Researcher: The target is a putative restriction endonuclease domain-containing protein from Pseudomonadota.

Target sequence: MADPQPAGMTAEAYLAWEAEQPLKHEFVAGEIFAMGGASDRHVTVTLNVASALRQQLRGGGCRTYMADMKVRVAAADAFFYPDVLVTCDPADHQRSQHKEAPCLVVEVLSPSTAAYDRGAKFAAYRKLPSLREYLLIDPEIGSLELYRADGQGHWVLYPHEAHEEVVLASLEARLIGAEVFEDAPPGPEPR

Starting minibinder sequence: SEQLTVVVDLKMSNEELEEATEFALRLSGRRNLLIIFEDDTSGFSGERVVVVTSESLQEFIKKYQ

Here is the predicted structure of the unmutated complex.
């Protein structure tokens, strides 16, 4: 059993506490949520996405991070560890422990997180003024669900199948489905 | 009679949002949908507009299944 989590901690206390922990925890409004390990397929998809974005954005003002970089959502009093994030804000380049202004967040779904990633986590991420696109990738069925802010307060869902190209308009970049799922073909998880 | 706008209430529970989203995605494979997510759905109405909330989710699924 993991250590009892402090109740009602502040964001600043969380950062200090989290820095000393052997495992990652997300934080929402004083509550702490331990993160589980990721499967081979989950890690592979994350790597493929991050690699593609890193290559396409090299030399520009946007930086790609994966797995261990926190995003702070101050308006939700939250810290998350997205699978991939991209930030083009120079102020974020000066922050070493977390980013505050991603324009893209990518989450690779697992059965235990899918409802949360579509619901409350998305609601929190939407409070980031910088966020333009939110991408959910389901490695089991091979879908890529792109949510894009339309500038009028709406988020529009653009569904994609595993073979399709996903255009990331906020970055003038694209993800090719075959590359995203390379070495991680869709289908039931192996035992 | 062509495009159906589905407005999904983001205030639904995580489980309800997952169910609504999965069904809307399946429906989009056989109908022309515009799927919008909103925290405040009160401004959405119309003949070709469906607002999906905790209260209407099962009715939405039944009507379009």
């Amino acid at each position: 059993m993991a250590d009892p989590q402090p109740a009602g901690m502040t964001a600043e206390a969380y950062l200090a506490w989290e820095a000393e922990q052997p495992l990652k925890h997300e934080f929402v409004a004083g509550e702490i949520f331990a993160m589980g390990g990721a499967s081979d397929r989950h890690v592979t998809v994350t790597l493929n996405v991050a690699s593609a974005l890193r290559q396409q954005l090299r030399g520009g003002g946007c930086r790609t991070y994966m797995a261990d970089m926190k995003v702070r959502v101050a308006a939700a009093d939250a810290f998350f560890y997205p699978d991939v994030l991209v930030t083009c804000d120079p102020a974020d380049h000066q922050r070493s422990q977390h980013k505050e202004a991603p324009c893209l967040v990518v989450e690779v779904l697992s059965p235990s997180t899918a409802a949360y990633d579509r619901g409350a986590k998305f609601a929190a991420y939407r409070k980031l003024p910088s966020l333009r696109e939110y991408l959910l990738i389901d490695p089991e069925i091979g879908s890529l669900e792109l949510y894009r802010a339309d500038g009028q307060g709406h988020w529009v869902l653009y569904p994609h199948e595993a073979h399709e190209e996903v255009v990331l308009a906020s970055l003038e970049a694209r993800l090719i489905g075959a590359e995203v799922f390379e070495d991680a073909p869709p289908g039931p998880e192996p035992r | 009679s062509e495009q159906l706008t589905v407005v999904v209430d983001l205030k639904m529970s995580n489980e309800e949002l997952e169910e609504a989203t999965e069904f809307a995605l399946r429906l989009s494979g056989r109908r022309n949908l515009l799927i919008i997510f909103e925290d405040d759905t009160s401004g959405f109405s119309g003949e070709r507009v469906v607002v999906v909330t905790s209260e209407s989710l099962q009715e939405f699924i039944k009507k379009y299944q």

Modeller: Every structure and effect described here comes from computational prediction, not from measurement.

Researcher: The first candidate is E18D, in the binder's first helix. What does Glu18 touch, and what happens when it is shortened?

Modeller: Glu18 rests against the target's helical Ala114 and Ala115 and forms a salt bridge with its Arg118. Computed binding goes up sharply, making this the incumbent, the design that further mutations build on. Asp18 keeps the bridge and the Ala115 contact, while binder Glu22 settles against Arg118, near target Asp138. The shorter acid may hold the bridge at a better spacing.

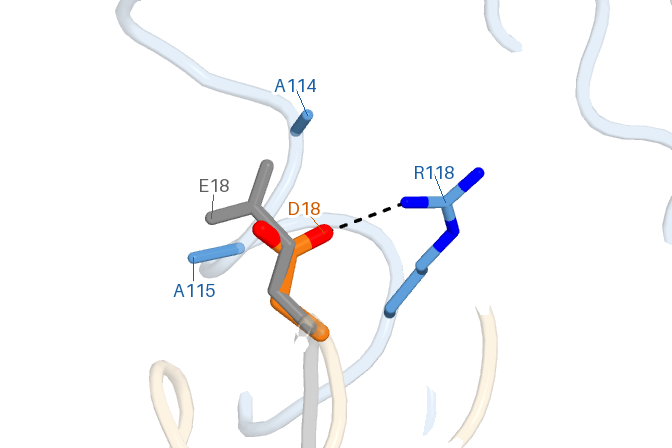
E18D beside target Ala114, Ala115 and Arg118, with the old side chain gray, the new one orange and target residues blue. The close-ups each come from a single predicted structure, whose polar contacts are dashed; the discussion ignores those that don't recur across predictions.

Researcher: What about N14M, a turn earlier in that helix?

Modeller: Asn14 touches target Ala115 and hydrogen-bonds to the backbone of target Ala120. With methionine, predicted affinity decreases greatly. Met14 lies against target Ala115 and Tyr116, but the hydrogen bond is gone, and binder Leu10 loses contact with target Phe122. Nonpolar contact apparently cannot replace that polar anchor.

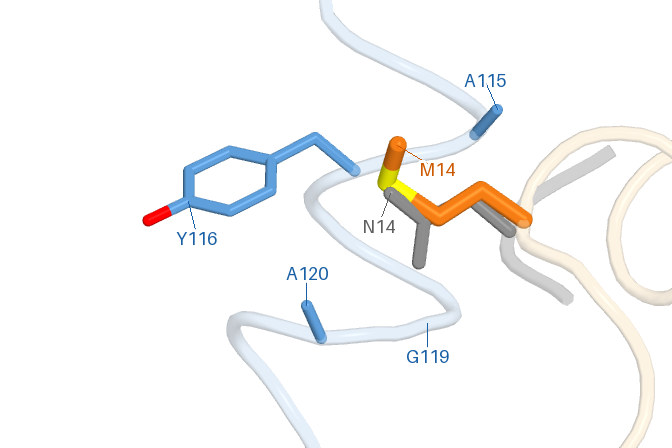
N14M with target Ala115, Tyr116, Gly119 and Ala120.

Researcher: How does D18R fare?

Modeller: It replaces the aspartate that touches target Ala115 and pairs with target Arg118. This candidate is expected to be a much weaker binder. Arg18 still reaches Ala115, but the salt bridge disappears. Placing a positive charge where Arg118 had an acidic partner is the likely cause.

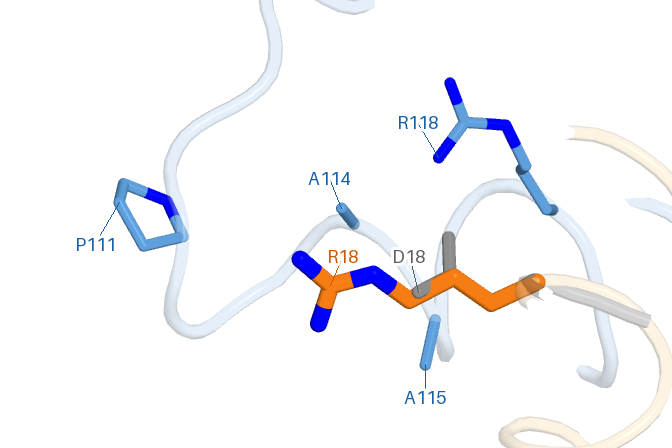
D18R with target Pro111, Ala114, Ala115 and Arg118.

Researcher: And N14I, exchanging the asparagine that meets target Ala115 and the Ala120 backbone for a branched side chain?

Modeller: Computed binding goes down steeply. Ile14 contacts target Gly119 and Ala120, but its side chain cannot form a hydrogen bond. As with methionine, the missing bond seems to matter more than the surface covered.

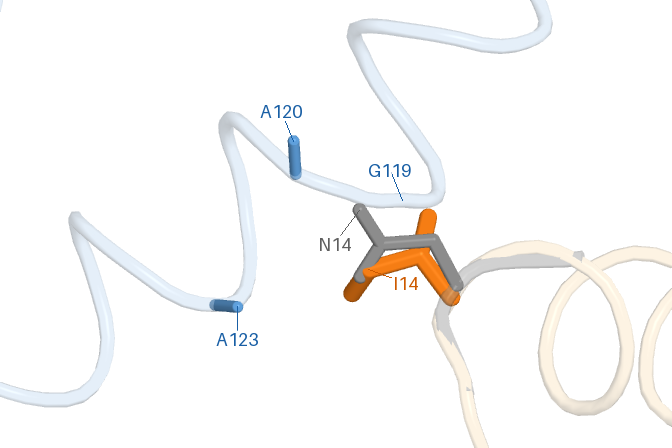
N14I with target Gly119, Ala120 and Ala123, the old binder superimposed on the new pose.

Researcher: What does L25Y do, farther along the helix?

Modeller: Leu25 sits against Glu145, Leu157 and Pro159 on the target's strands. Predicted affinity decreases markedly with tyrosine. The candidate cannot be placed reliably on the target, so its contacts are unknown. Possibly the larger ring does not fit the space that leucine fills.

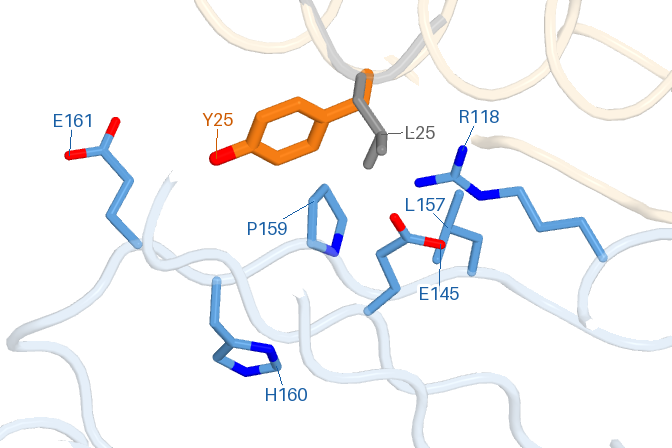
L25Y overlaid on the earlier design's pose, with target residues including Glu145, Leu157 and Pro159.

Researcher: N14L puts in a side chain of roughly asparagine's shape. What follows?

Modeller: The incumbent's Asn14 has its contact with target Ala115 and its bond to the Ala120 backbone. The leucine version is expected to be a far weaker binder. There is no dependable pose to inspect, but a third hydrophobic replacement faring this way suggests that the position needs hydrogen bonding.

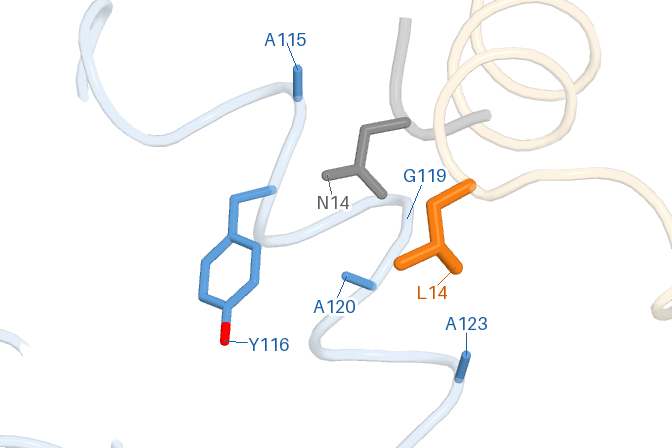
N14L with target Ala115, Tyr116, Gly119, Ala120 and Ala123.

Researcher: What happens with D39W?

Modeller: Asp39, in a binder loop, forms a salt bridge with target Arg126. Computed binding goes down by a wide margin. Trp39 only grazes target Ala123 and Arg126, and binder Leu10 slips away from target Phe122. The bulky ring probably disturbs the local fit while offering little in exchange for the charge pair.

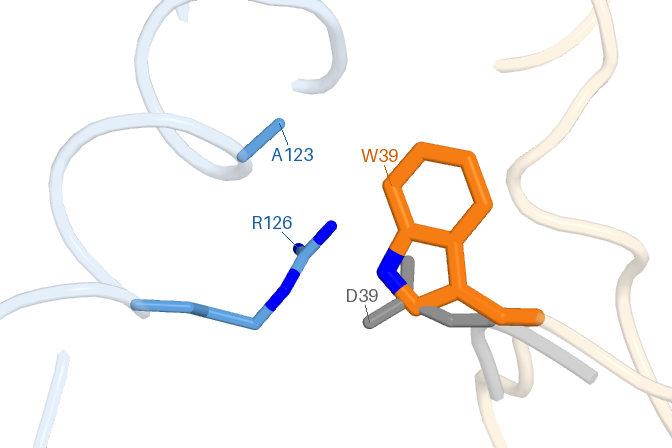
D39W with target Ala123 and Arg126.

Researcher: And G29K, back in the first helix?

Modeller: Gly29 has no consistent contact with the target. Predicted affinity increases, and this candidate becomes the incumbent. Lys29 just brushes Glu161 in a target loop, too little to explain the result clearly. Loose charge attraction could contribute, as could lysine's greater tendency to form a helix.

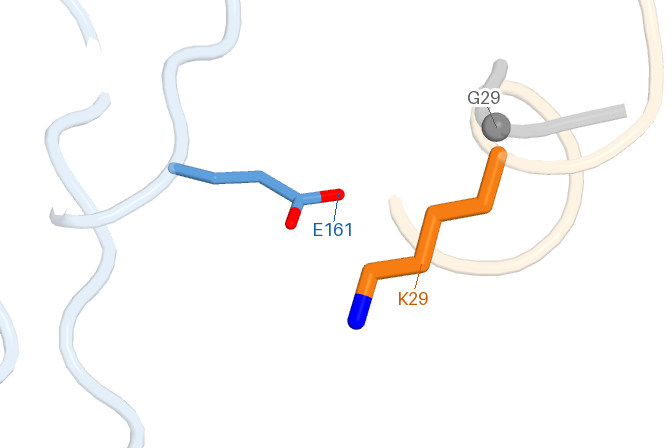
G29K with target Glu161.

Researcher: What comes of E38A, on the binder's second strand?

Modeller: Glu38 leans on target His154 and hydrogen-bonds to it. The alanine candidate is expected to be a stronger binder, so the mutation is kept. Ala38 touches His154 without the bond. Elsewhere, binder Asn14 gains contact with target Gly119 and Ala120, while binder Leu10 loses target Phe122 and binder Asp39 loses its bridge to target Arg126. The binder may be settling differently, though these contacts give no clear cause.

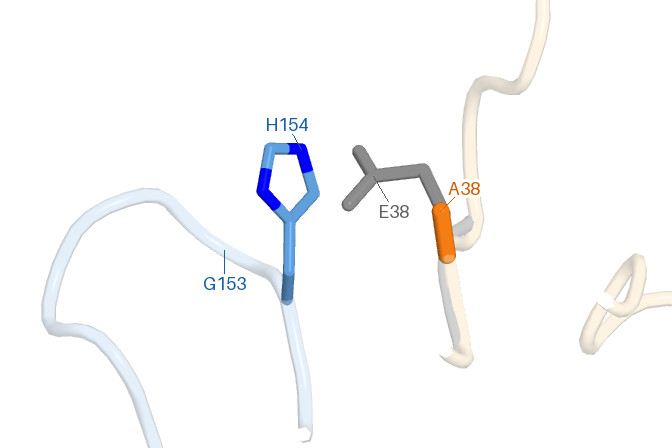
E38A with target Gly153 and His154.

Researcher: How about I36L, on the same strand?

Modeller: Ile36 also lies against target His154. Computed binding is essentially unchanged, and the incumbent stays. Leu36 makes the same contact, suggesting that either branching pattern serves here.

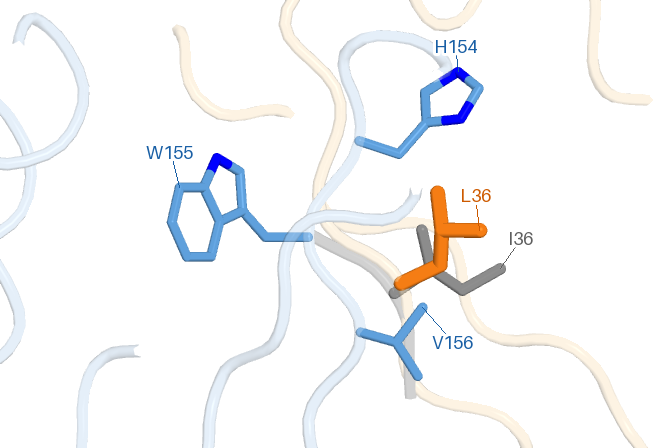
I36L with target His154, Trp155 and Val156.

Researcher: F37Y adds a hydroxyl to the neighbouring ring. With what effect?

Modeller: Phe37 nestles against target Tyr147 and Leu157, and its backbone hydrogen-bonds to that of target Trp155. Predicted affinity holds about level, so phenylalanine remains. Tyr37 preserves all these interactions, and its hydroxyl appears to add nothing.

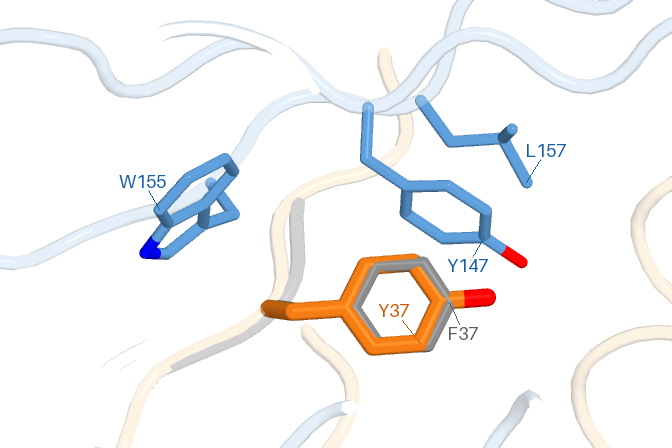
F37Y with target Tyr147, Trp155 and Leu157.

Researcher: And I35V?

Modeller: Ile35 touches target Leu157 and pairs with it backbone to backbone. The candidate is expected to bind about as well as the incumbent and is not adopted. Val35 retains both interactions, probably because strand pairing depends on the main chain, and valine also suits a strand.

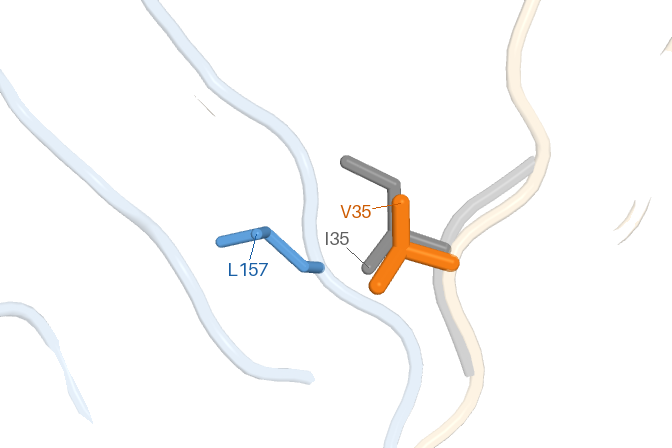
I35V with target Leu157.

Researcher: What does N14S give?

Modeller: In this incumbent, Asn14 contacts target Ala115, Gly119 and Ala120, and bonds to the Ala120 backbone. Computed binding hardly moves, and asparagine stays. Ser14 gives up the packing yet keeps the hydrogen bond. Set beside methionine, isoleucine and leucine, this points to the bond as the position's main contribution.

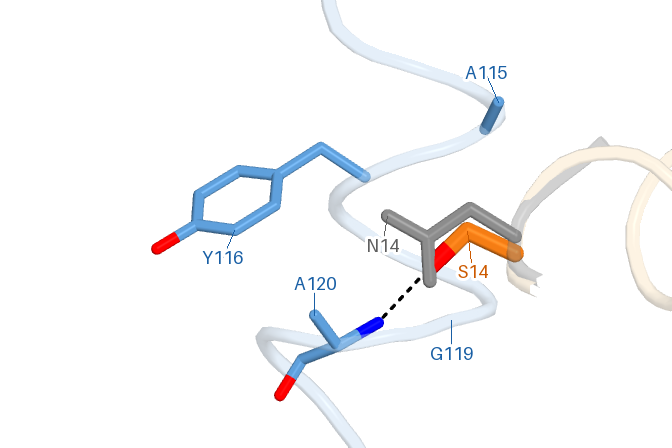
N14S with target Ala115, Tyr116, Gly119 and Ala120.

Researcher: E22K reverses a charge on the binder helix. How does that turn out?

Modeller: Glu22 forms a salt bridge with target Arg118. Predicted affinity increases, and Lys22 joins the incumbent. It only skims Arg118, and binder Asn14 loses some contact with target Ala120, so the new contacts do not explain the gain. Since Glu22 can lie close to the target's acidic Asp138, relief of repulsion is one possibility.

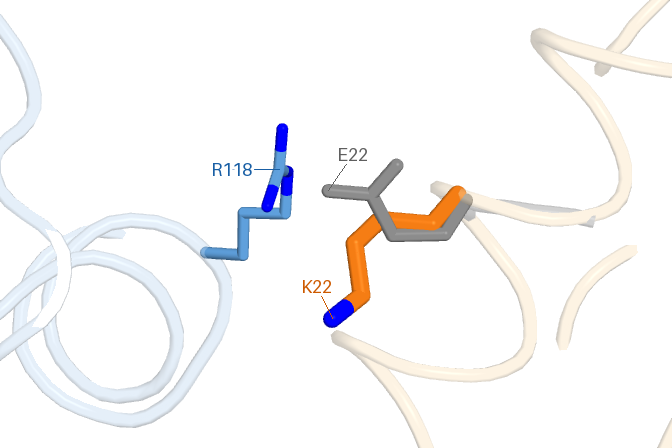
E22K with target Arg118.

Researcher: What if K22Q then makes that position neutral?

Modeller: Lys22 has just that glancing contact with target Arg118. Computed binding stays about the same, so lysine is retained. Gln22 meets Arg118 just as lightly, and binder Phe37 picks up packing with target Trp155. The earlier gain therefore seems to come from removing the acid more than from adding a positive charge.

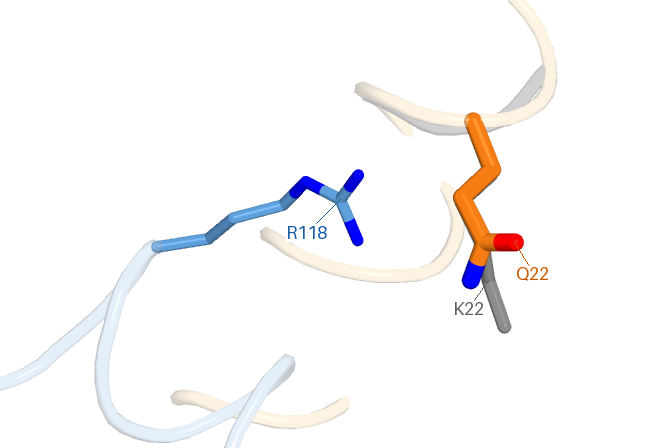
K22Q with target Arg118.

Researcher: How does L17D compare with the incumbent?

Modeller: Leu17, in the first helix, lightly touches target Arg118 and Gly119. This candidate is expected to be a weaker binder and is set aside. Asp17 finds no lasting partner, and binder Asn14 loses target Ala115, although binder Lys29 gains a salt bridge with target Glu161. Leucine may help support the helix in a way that aspartate at this position cannot.

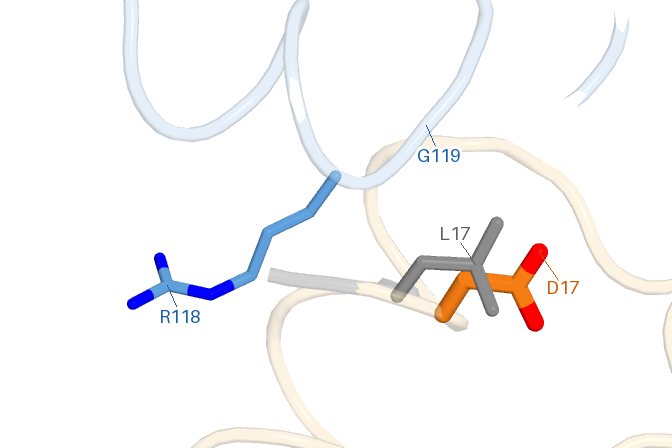
L17D with target Arg118 and Gly119.

Researcher: And T21V, exchanging a hydroxyl for a methyl?

Modeller: Thr21 sits on the helix against target Arg118. Predicted affinity shows no real change, leaving the incumbent in place. Val21 keeps that contact, while binder Phe37 gains packing with target Trp155 and binder Leu25 loses it with target Leu157. The threonine hydroxyl appears dispensable.

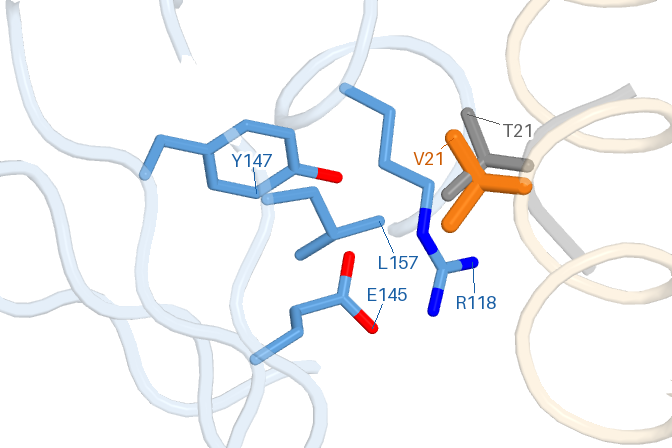
T21V with target Arg118, Glu145, Tyr147 and Leu157.

Researcher: Which design ranks highest overall?

Modeller: The one carrying E18D, E22K, G29K and E38A. It is expected to be a much stronger binder than the starting design, and its interface is predicted with confidence.

Final sequence: SEQLTVVVDLKMSNEELDEATKFALRLSKRRNLLIIFADDTSGFSGERVVVVTSESLQEFIKKYQ

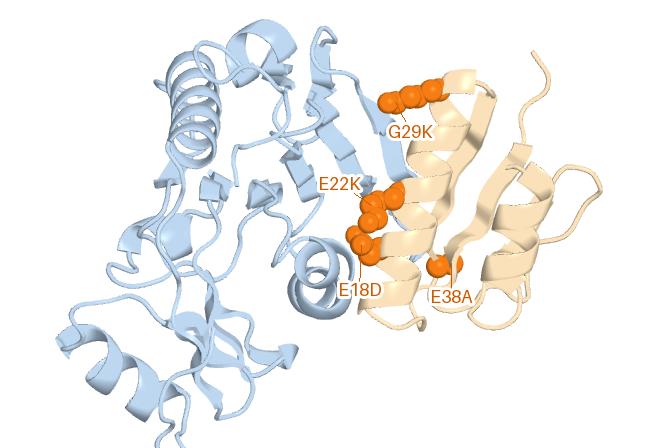
The whole final complex, with the target pale blue, the binder pale orange and side chains that differ from the start as orange spheres.

Researcher: So what does this target want from a binder?

Modeller: The predictions favor a helix with two polar anchors. Binder position 14 needs a small hydrogen-bonding side chain, asparagine or serine, for the backbone of target Ala120. Position 18 needs an acid for target Arg118, preferably aspartate. Along the same helix, threonine or valine suits position 21, and leucine at 25 fits against target Glu145, Leu157 and Pro159. At the margins, lysine is preferred to glycine at 29, and lysine or glutamine to glutamate at 22.

They also favor a binder strand whose backbone pairs with target Trp155 and Leu157. It takes isoleucine or valine at 35, and phenylalanine or tyrosine at 37 against target Tyr147. Target His154 is met by nonpolar binder residues: isoleucine or leucine at 36, alanine at 38 and the loop's Phe44. Binder Leu10 rests on target Arg126, though neither it nor Phe44 is varied here.

The changes to avoid, on these predictions, are hydrophobic side chains at 14, arginine at 18, aspartate at 17, tyrosine at 25 and tryptophan at 39. Polar contacts need judging individually: those at 14 and 18 appear central, whereas computed binding goes up when the glutamates at 22 and 38 are replaced.